Designing a Minibinder against a CZB Domain: Problems and Solutions

Target, the CZB domain-containing protein from Azonexaceae: MALNSIDQAILAHHTWVVRFQTAIQGVNRESFNLASARDDTACALGRWLDTPASLALLGPDASQEIKVLHKTFHEIAGDLAEKINRQDALDELELLLGEFENLSGQLVQLLRLAKRRMP
Starting minibinder, 68 residues, the first parent sequence: MSKKEKRKKRLKRAMKFLEKFFEEVYEMIQESIDKNEEYSEEYEELLEELEEEYKQLMKQLRKALKKA

The predicted pose of the binder on its target:
């Protein structure tokens, strides 16, 4: 009885947001792996999006929209990870984090709608 | 604005964001529990873990806010 795969994807991507927020606030000191943050193809959601099952569930338009948002999510995650590791200025980090949080919300919204289509 | 005031403002914003963020995750998990009782034990354990994580994180942030 495993968690639903869409729930797992949502939780994994929400966890990135929490990790960045806590690191930026200095509450939880962390050094990020840049390759892991940037690589959308290695995470479970990226792998699922490349399956025929996900295409059948989502349809071509939603599948493409989620893939684009997910790729962008990891690009910005890599940029945040790099800037946090370098200890860049907090104002710059908070601006980029705000963009990341907005993107994460859009991705999660699409995933929740896809979840509701599941039988 | 002073550095001290900026840090307090950042911490308050982070706390507000995290509260909303965890609330949304709780709602998503509760919806899954309501939809399929077969998953409820694992999902309920997850809710307990998330609630504890949230409490510990907010405790850390409140401590940082007092020091700011």
């Amino acid at each position: 009885m495993a968690l639903n795969s869409i729930d797992q994807a949502i939780l994994a991507h929400h966890t990135w947001v929490v990790r960045f927020q806590t690191a930026i606030q200095g509450v939880n000191r962390e050094s990020f792996n840049l390759a892991s943050a940037r690589d959308d193809t290695a995470c479970a959601l990226g792998r699922w999006l490349d399956t025929p099952a996900s295409l059948a569930l989502l349809g071509p338009d939603a599948s493409q929209e989620i893939k684009v948002l997910h790729k962008t999510f990891h690009e910005i995650a890599g940029d945040l990870a790099e800037k946090i590791n370098r200890q860049d200025a907090l104002d710059e980090l908070e601006l980029l984090l705000g963009e990341f949080e907005n993107l994460s919300g859009q991705l999660v919204q699409l995933l929740r709608l896809a979840k509701r289509r599941m039988p | 604005m002073s550095k001290k005031e900026k840090r307090k403002k950042r911490l308050k914003r982070a706390m507000k964001f995290l509260e909303k963020f965890f609330e949304e995750v709780y709602e998503m998990i509760q919806e899954s529990i309501d939809k399929n009782e077969e998953y409820s034990e694992e999902y309920e354990e997850l809710l307990e873990e998330l609630e504890e994580e949230y409490k510990q994180l907010m405790k850390q942030l409140r401590k940082a806010l007092k020091k700011a």

CZB domains are zinc-binding domains found in bacterial chemoreceptors and related signalling proteins. The structures and binding outcomes described here are all computed, and none has been measured.

The site on the target is mostly helical. One stretch runs from Asp7 to Gln25, another from Ile84 to Arg116, and the loop residues Met1 to Asn4, Val27, Asn28, Met118 and Pro119 lie at the edges. It mixes greasy residues (Ile10, Leu11, Val17, Val18, Leu97, Val108) with acids (Asp7, Glu94, Glu101) and bases (Arg112, Lys115, Arg116). The binder is modelled as two helices joined by a loop. In helix 1, Phe17, Leu18, Phe21, Phe22, Val25 and Met28 face the greasy part, while Arg10 and Arg13 pair with the target's Glu94 and Glu31 pairs with its Arg112. In helix 2, Tyr43 reaches the target's Leu3, Asn4 and Asp7, and Leu57 and Leu61 meet Thr22 and Val27.

1. Problem: Asn36 sits in the binder's loop and has no steady contact with the target. What does the swap N36R do there? Solution: Predicted affinity is about unchanged, so the parent sequence stays. Arg36 only grazes the target's Met1 and Ala2. Neither side chain carries a charge, which may be why the new positive charge earns little.

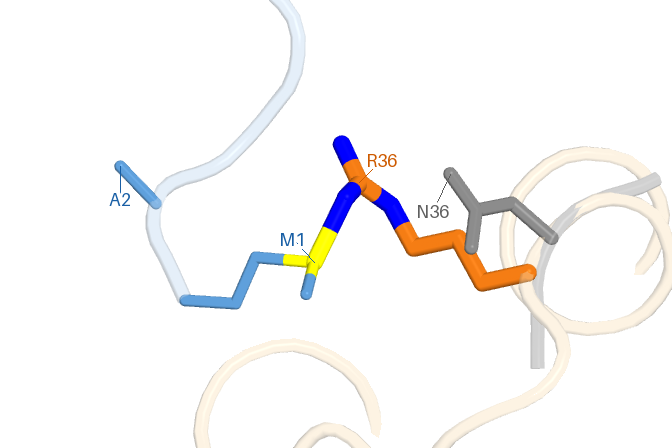
Close-up of N36R, with the old side chain in gray, the new one in orange and the target's Met1 and Ala2 in blue. Throughout, dashed lines are the polar contacts of just the one model drawn; the text follows the consensus of the predictions, so the two can differ.

2. Problem: Arg10, in helix 1, packs on the target's Leu90 and Glu94 and forms a salt bridge with Glu94. Val25, further along the helix, packs on the target's His14. What follows from R10E/V25K? Solution: The design is predicted to bind far more weakly, and the parent sequence stays. The model finds no reliable placement, so new contacts can't be read. Glu10 would set a negative charge near the target's Glu94, a likely source of repulsion, but the two swaps can't be told apart.

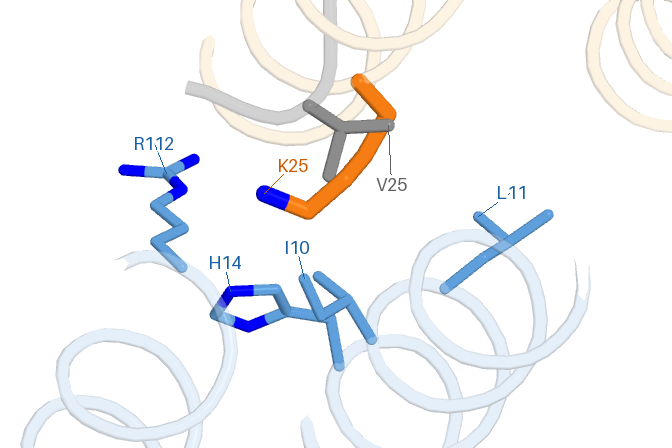
Close-up of V25K, with the target's Ile10, Leu11, His14 and Arg112.

3. Problem: Tyr43, in helix 2, packs on the target's Leu3 and hydrogen-bonds to the backbone of Asn4 and to Asp7. How does Y43L fare? Solution: It ranks far lower, and the parent sequence is kept. No dependable pose emerges. Leucine is greasy but has no hydroxyl, so it can't replace the hydrogen bonds, which probably matters here.

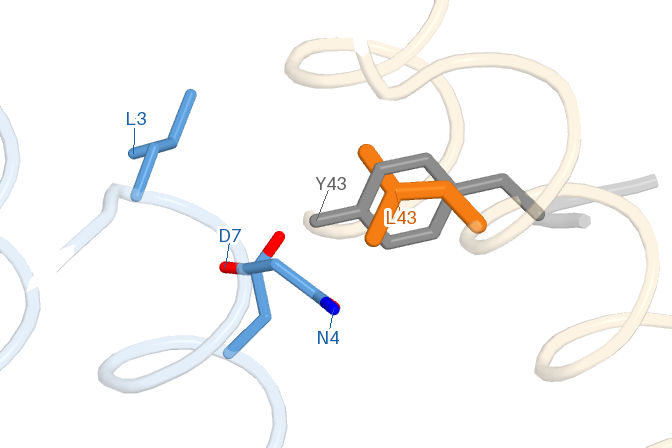
Close-up of Y43L, with the target's Leu3, Asn4 and Asp7.

4. Problem: Glu31, in helix 1, forms a salt bridge with the target's Arg112. What happens when its charge is reversed by E31K? Solution: The swap is expected to reduce affinity, and the parent sequence stays. The binding pose is too uncertain to list contacts. A likely reason is that lysine brings a positive charge to a part of the target that is already positive.

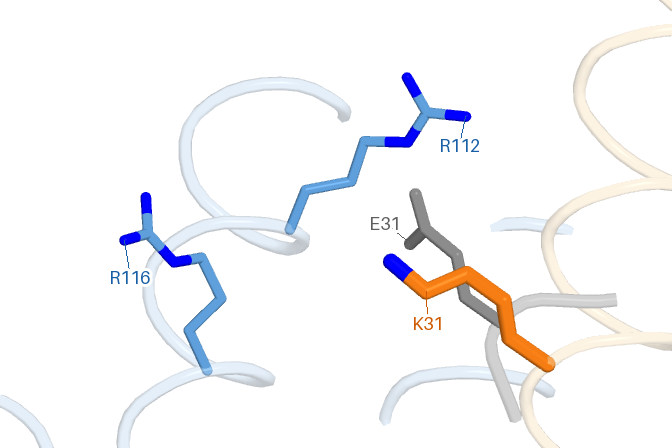
Close-up of E31K, with the target's Arg112 and Arg116.

5. Problem: Leu11, in helix 1, packs on the target's Gln25, and Leu61, in helix 2, packs on its Val27. What do L11Q/L61P do together? Solution: Predicted affinity falls sharply, and the parent sequence is unchanged. The model can't place this design with confidence. Proline tends to disrupt a helix, which may contribute, but nothing here separates it from the loss of greasy surface at 11.

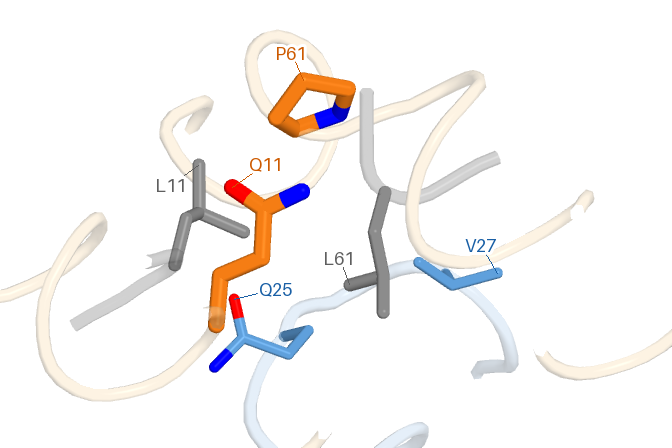
Close-up of L11Q and L61P, with the target's Gln25 and Val27.

6. Problem: Val25 packs on the target's His14. What does V25T, a swap to a side chain of similar size but with a hydroxyl, do at this spot? Solution: The design is predicted to bind far more tightly, and it becomes the parent sequence. Thr25 still packs on His14 and now hydrogen-bonds to it as well, a plausible source of the gain. Elsewhere, Arg10 picks up packing and a hydrogen bond with the target's Gln25, and Arg13 a salt bridge with its Glu101, while Met28 loses its packing on Asp7 and Leu11.

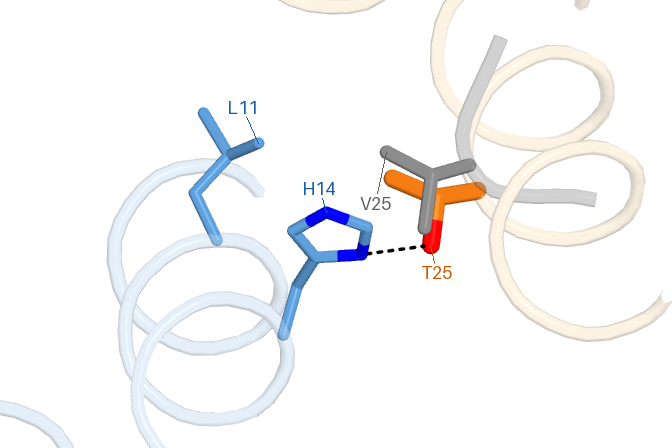
Close-up of V25T, with the target's Leu11 and His14.

7. Problem: Met15, in helix 1, has no steady contact with the target. Does M15Q matter? Solution: It is expected to hurt badly, so the parent sequence stays. Gln15 doesn't touch the target either, yet the whole pose shifts. Arg10 loses its hydrogen bond to the target's Gln25, Arg13 its salt bridge with Glu101 and Leu18 its packing on Gln21, while Phe21 gains Val18. Contacts at position 15 itself don't explain the result.

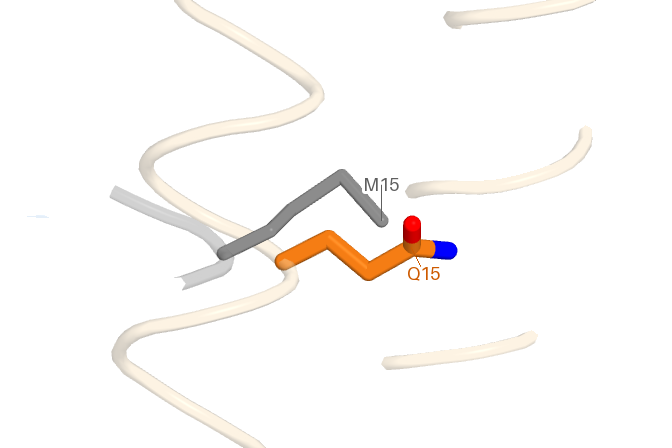
Close-up of M15Q, where no target residue is close enough to be drawn.

8. Problem: Phe21, in helix 1, packs on the target's His14 and Val17. Can a flexible, unringed side chain serve there, as in F21M? Solution: The design ranks far lower, and the parent sequence holds. Met21 still packs on both residues, but Arg10 loses its contacts with the target's Gln25 and Arg13 its salt bridge with Glu101. Met28 gains Asp7 and Leu50 gains Leu11. The missing aromatic ring may be what costs, though the contacts at 21 look alike.

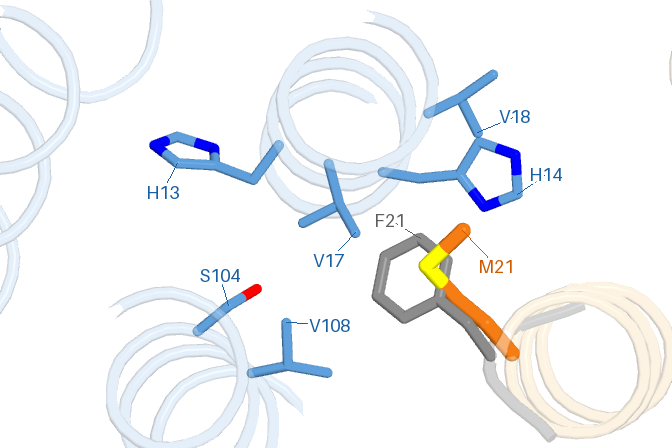
Close-up of F21M, with the target's His13, His14, Val17, Val18, Ser104 and Val108.

9. Problem: In the current parent sequence, Tyr43 packs on the target's Leu3 and Asp7, and hydrogen-bonds to Asp7 and to the backbone of Asn4. What does Y43L do in this context? Solution: Predicted affinity drops by a wide margin, and the parent sequence stays. Leu43 packs only on Asn4, and the pose moves. Glu42 gains a hydrogen bond to Asn4 and Met28 packs on Asp7, but Arg10 and Ala14 lose the target's Gln25. The lost hydroxyl is again the likeliest reason.

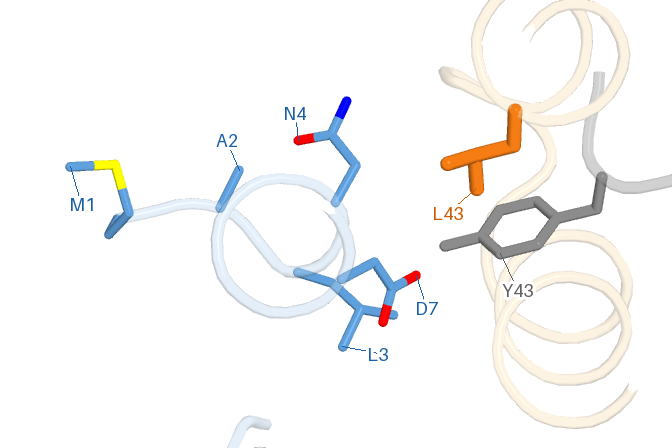
Close-up of Y43L, with the target's Met1, Ala2, Leu3, Asn4 and Asp7.

10. Problem: Phe22, in helix 1, packs on the target's His14 and Val18. What does F22Y, which adds one hydroxyl to the ring, change? Solution: Very little: the design ranks level with the parent sequence, which is retained. Tyr22 packs on the same two residues. Phe21 gains Val18 and Leu50 gains Leu11, while Arg10 and Leu11 lose their contacts with the target's Gln25. The ring is kept and the hydroxyl finds no target partner, which fits a neutral result.

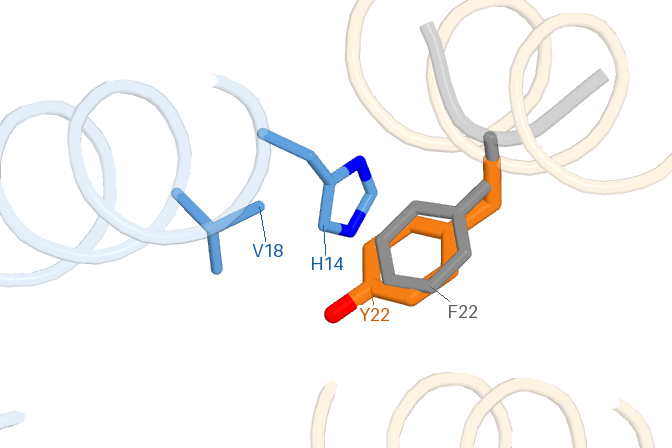
Close-up of F22Y, with the target's His14 and Val18.

11. Problem: Met15 doesn't touch the target, whereas Glu31 forms salt bridges with its Arg112 and Arg116. What comes of M15L/E31D? Solution: The pair is expected to reduce affinity greatly, and the parent sequence stays. Leu15 makes no contact, and Asp31 has none that lasts. Phe22 also loses His14 and Val18, and Arg10 its hydrogen bond to Gln25. Aspartate has the right charge on a shorter side chain, so reach may be the trouble, but the share of each swap is unknown.

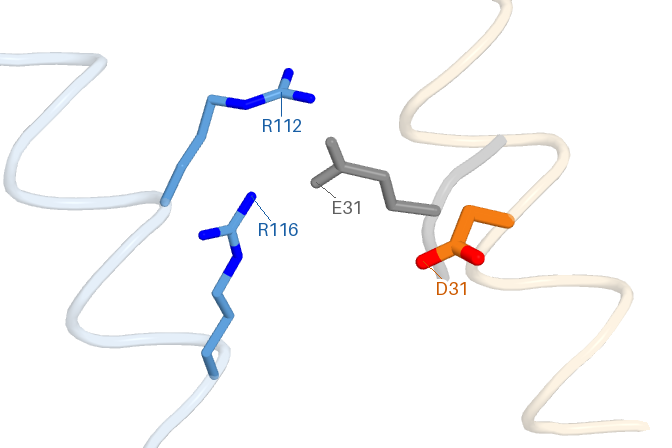
Close-up of E31D, with the target's Arg112 and Arg116.

12. Problem: Leu18, in helix 1, packs on the target's Gln21, and Leu61, in helix 2, on its Val27. How do L18R/L61Q behave? Solution: This design is predicted to bind much more weakly, leaving the parent sequence in place. No trustworthy pose is found. Both swaps put polar groups where greasy ones sat, a probable cost, though neither can be blamed alone.

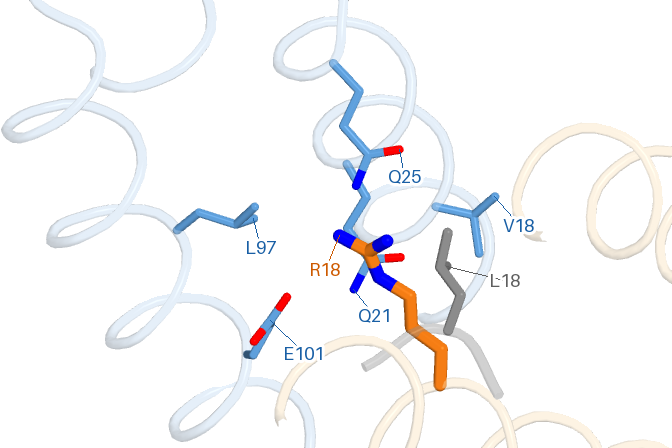
Close-up of L18R, with the target's Val18, Gln21, Gln25, Leu97 and Glu101.

13. Problem: Leu18 packs on the target's Gln21, and Glu27, in helix 1, forms a salt bridge with its Arg112. What do L18F/E27Y bring? Solution: They bring a large predicted loss, and the parent sequence remains. The placement is again unreliable. Tyrosine has no negative charge to offer Arg112, and phenylalanine is bulkier than leucine; either could matter, and the design doesn't say which.

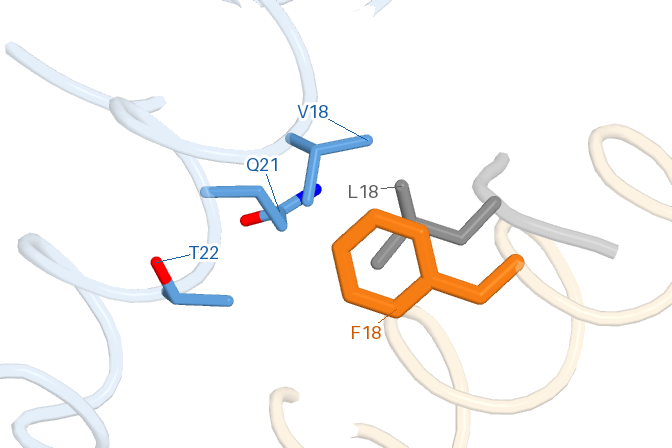
Close-up of L18F, with the target's Val18, Gln21 and Thr22.

14. Problem: Arg13, in helix 1, forms a salt bridge with the target's Glu101. What if the side chain is polar but neutral, as in R13N? Solution: Affinity is expected to fall steeply, so the parent sequence stays. Asn13 reaches nothing steadily. Arg10 also loses Gln25, and Glu27 its salt bridge with Arg112, while Phe21 gains Val18 and Tyr39 gains Met1. Asparagine is shorter and uncharged, so it can't replace the salt bridge.

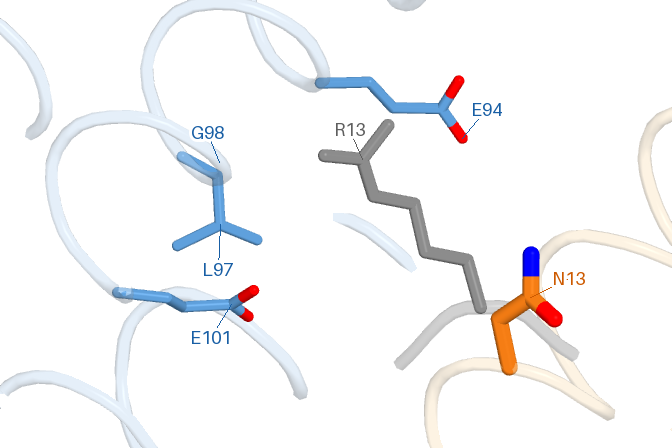
Close-up of R13N, with the target's Glu94, Leu97, Gly98 and Glu101.

15. Problem: What if the charge of Arg13, the partner of the target's Glu101, is reversed by R13E? Solution: The design ranks far below the parent sequence, which is kept. The model gives no pose firm enough to read. Glutamate would place a negative charge near the target's Glu94 and Glu101, so repulsion is the natural inference.

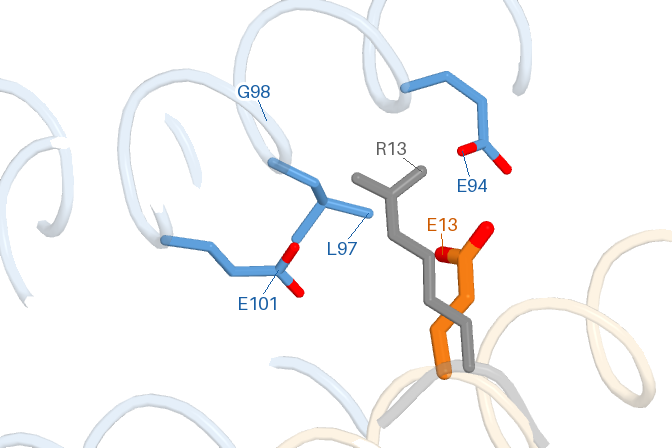
Close-up of R13E, laid onto the earlier design's pose, with the target's Glu94, Leu97, Gly98 and Glu101.

16. Problem: Leu18 packs on the target's Gln21. Does L18I, an equally greasy swap with a different branching, do the same job? Solution: It is predicted to bind far more weakly, and the parent sequence stays. Ile18 still packs on Gln21, but Arg10 loses Gln25 and Arg13 its salt bridge with Glu101, while Phe21 gains Val18. Since greasiness is kept, side-chain shape may be at fault; the contacts at 18 don't show it.

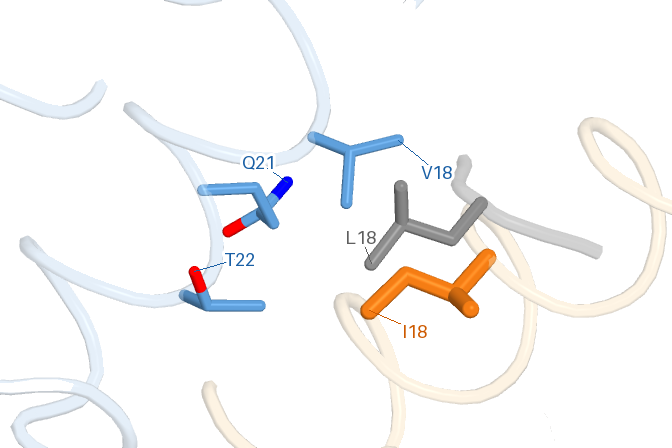
Close-up of L18I, with the target's Val18, Gln21 and Thr22.

17. Problem: Met28, in helix 1, packs on the target's Ile10, Val108 and Arg112, and its backbone hydrogen-bonds to Lys115. Leu57, in helix 2, packs on Thr22. What do M28V/L57N do? Solution: The design is expected to enhance affinity, a plain gain, and it becomes the parent sequence. Val28 keeps Arg112 and the backbone hydrogen bond but gives up Ile10 and Val108; Asn57 still packs on Thr22. Phe17 and Phe21 gain Ser104, and Glu24 a hydrogen bond to Gln109, while Phe22 loses His14 and Val18. The polar Asn57 may suit the polar Thr22, but credit can't be divided between the swaps.

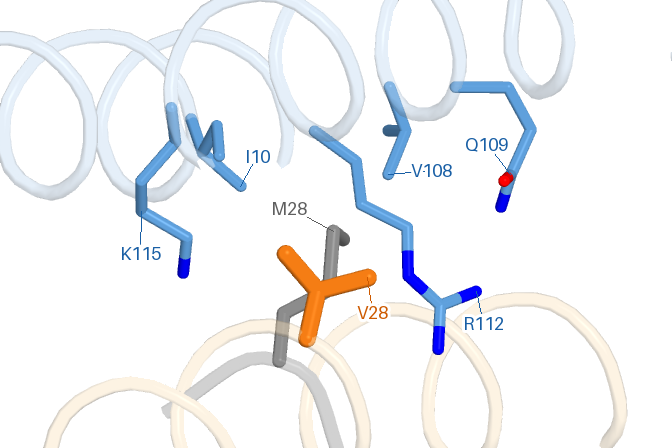
Close-up of M28V, with the target's Ile10, Val108, Gln109, Arg112 and Lys115.

18. Problem: Asn36 now brushes the target's Met1, and Ala64, near the end of helix 2, lightly meets its Val27. What do N36R/A64K do? Solution: Predicted affinity falls, and the parent sequence stays. Yet both new side chains find contacts: Arg36 packs on Met1, and Lys64 packs on Gly26 and Val27 and hydrogen-bonds to the backbone of Gly26. Arg10 gains a salt bridge with Asp91 and packing on Glu94, and Phe21 gains Val18. Against that, Arg13 loses its salt bridge with Glu101, and Phe17 and Phe21 lose Ser104. Those losses may outweigh the gains, but the contacts don't settle it.

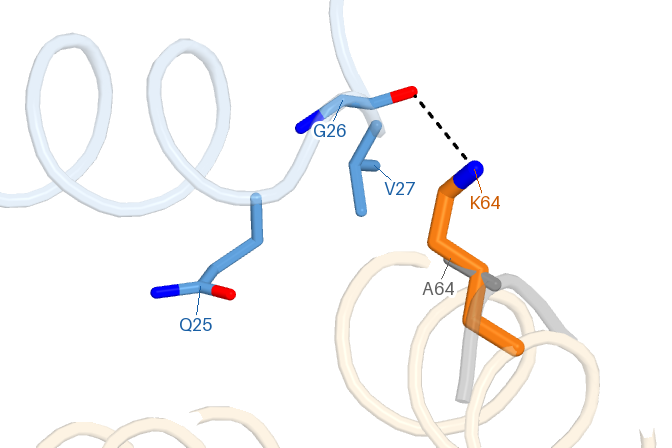
Close-up of A64K, with the target's Gln25, Gly26 and Val27.

19. Problem: Phe17, in helix 1, packs on the target's Val17, Phe100, Glu101 and Ser104, and Asn36 brushes Met1. What follows from F17T/N36R? Solution: The design ranks lower, and the parent sequence is kept. Thr17 packs on and hydrogen-bonds to Glu101 but leaves the other three residues, while Arg36 packs on Met1. Arg13 trades Glu101 for Glu94, Arg10 gains Glu94, Glu24 gains His14, Leu18 loses Val18 and Phe21 loses Val108. The smaller, more polar threonine covers less greasy surface, a likely cost, though the swaps came together.

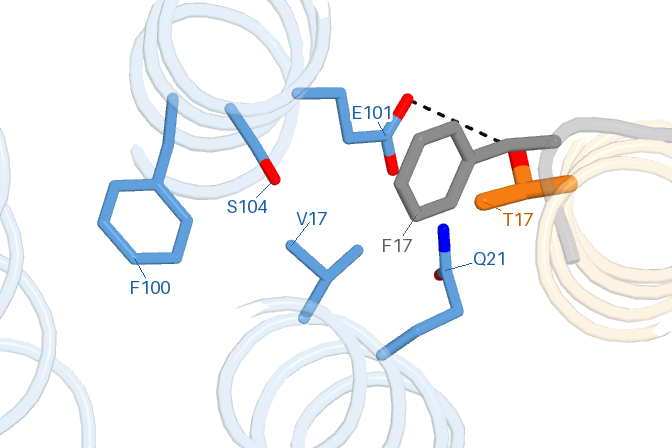
Close-up of F17T, with the target's Val17, Gln21, Phe100, Glu101 and Ser104.

The best design overall carries V25T, M28V and L57N, and is predicted to bind far more tightly than the starting one: MSKKEKRKKRLKRAMKFLEKFFEETYEVIQESIDKNEEYSEEYEELLEELEEEYKQNMKQLRKALKKA

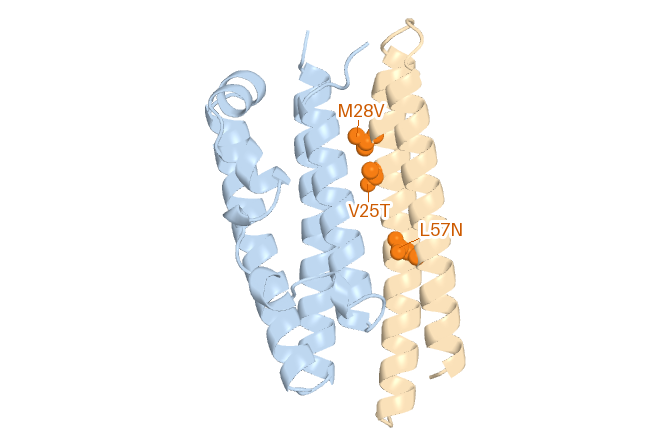
The whole final complex, with the target in pale blue, the binder in pale orange and the side chains that differ from the start as orange spheres.

What does this target want from a binder? The predictions favor a first helix that is greasy along its middle and charged to match on either side. Phe17, Leu18 and Phe21 cover the target's Val17, Val18, Phe100 and Val108. Position 21 favors phenylalanine over methionine, and position 18 leucine over isoleucine. Position 17 seems to want a large aromatic, though its only test came with a second swap. Position 22 accepts phenylalanine or tyrosine alike.

Position 25 is the clearest gain: a small side chain that both packs on and hydrogen-bonds to the target's His14. Position 13 needs a positive charge facing Glu101, since neutral and negative replacements both fare far worse. Arginine at 10 fits the same acidic side. Position 31 calls for a negative charge toward Arg112 and Arg116; lysine hurts, and aspartate was tried only alongside another swap. In helix 2, Tyr43 is worth keeping for its hydrogen bonds to Asp7 and the backbone of Asn4, as leucine fails there in both contexts.

Valine at 28 and asparagine at 57 are favored as a pair, with their separate shares unknown. Things to avoid are reversed charges, polar swaps among the greasy contacts, and changes at Met15, which touches nothing on the target yet is costly to replace with glutamine. Extra positive charge at the loop's Asn36 brings no predicted benefit, and new contacts at the edge don't guarantee a better design.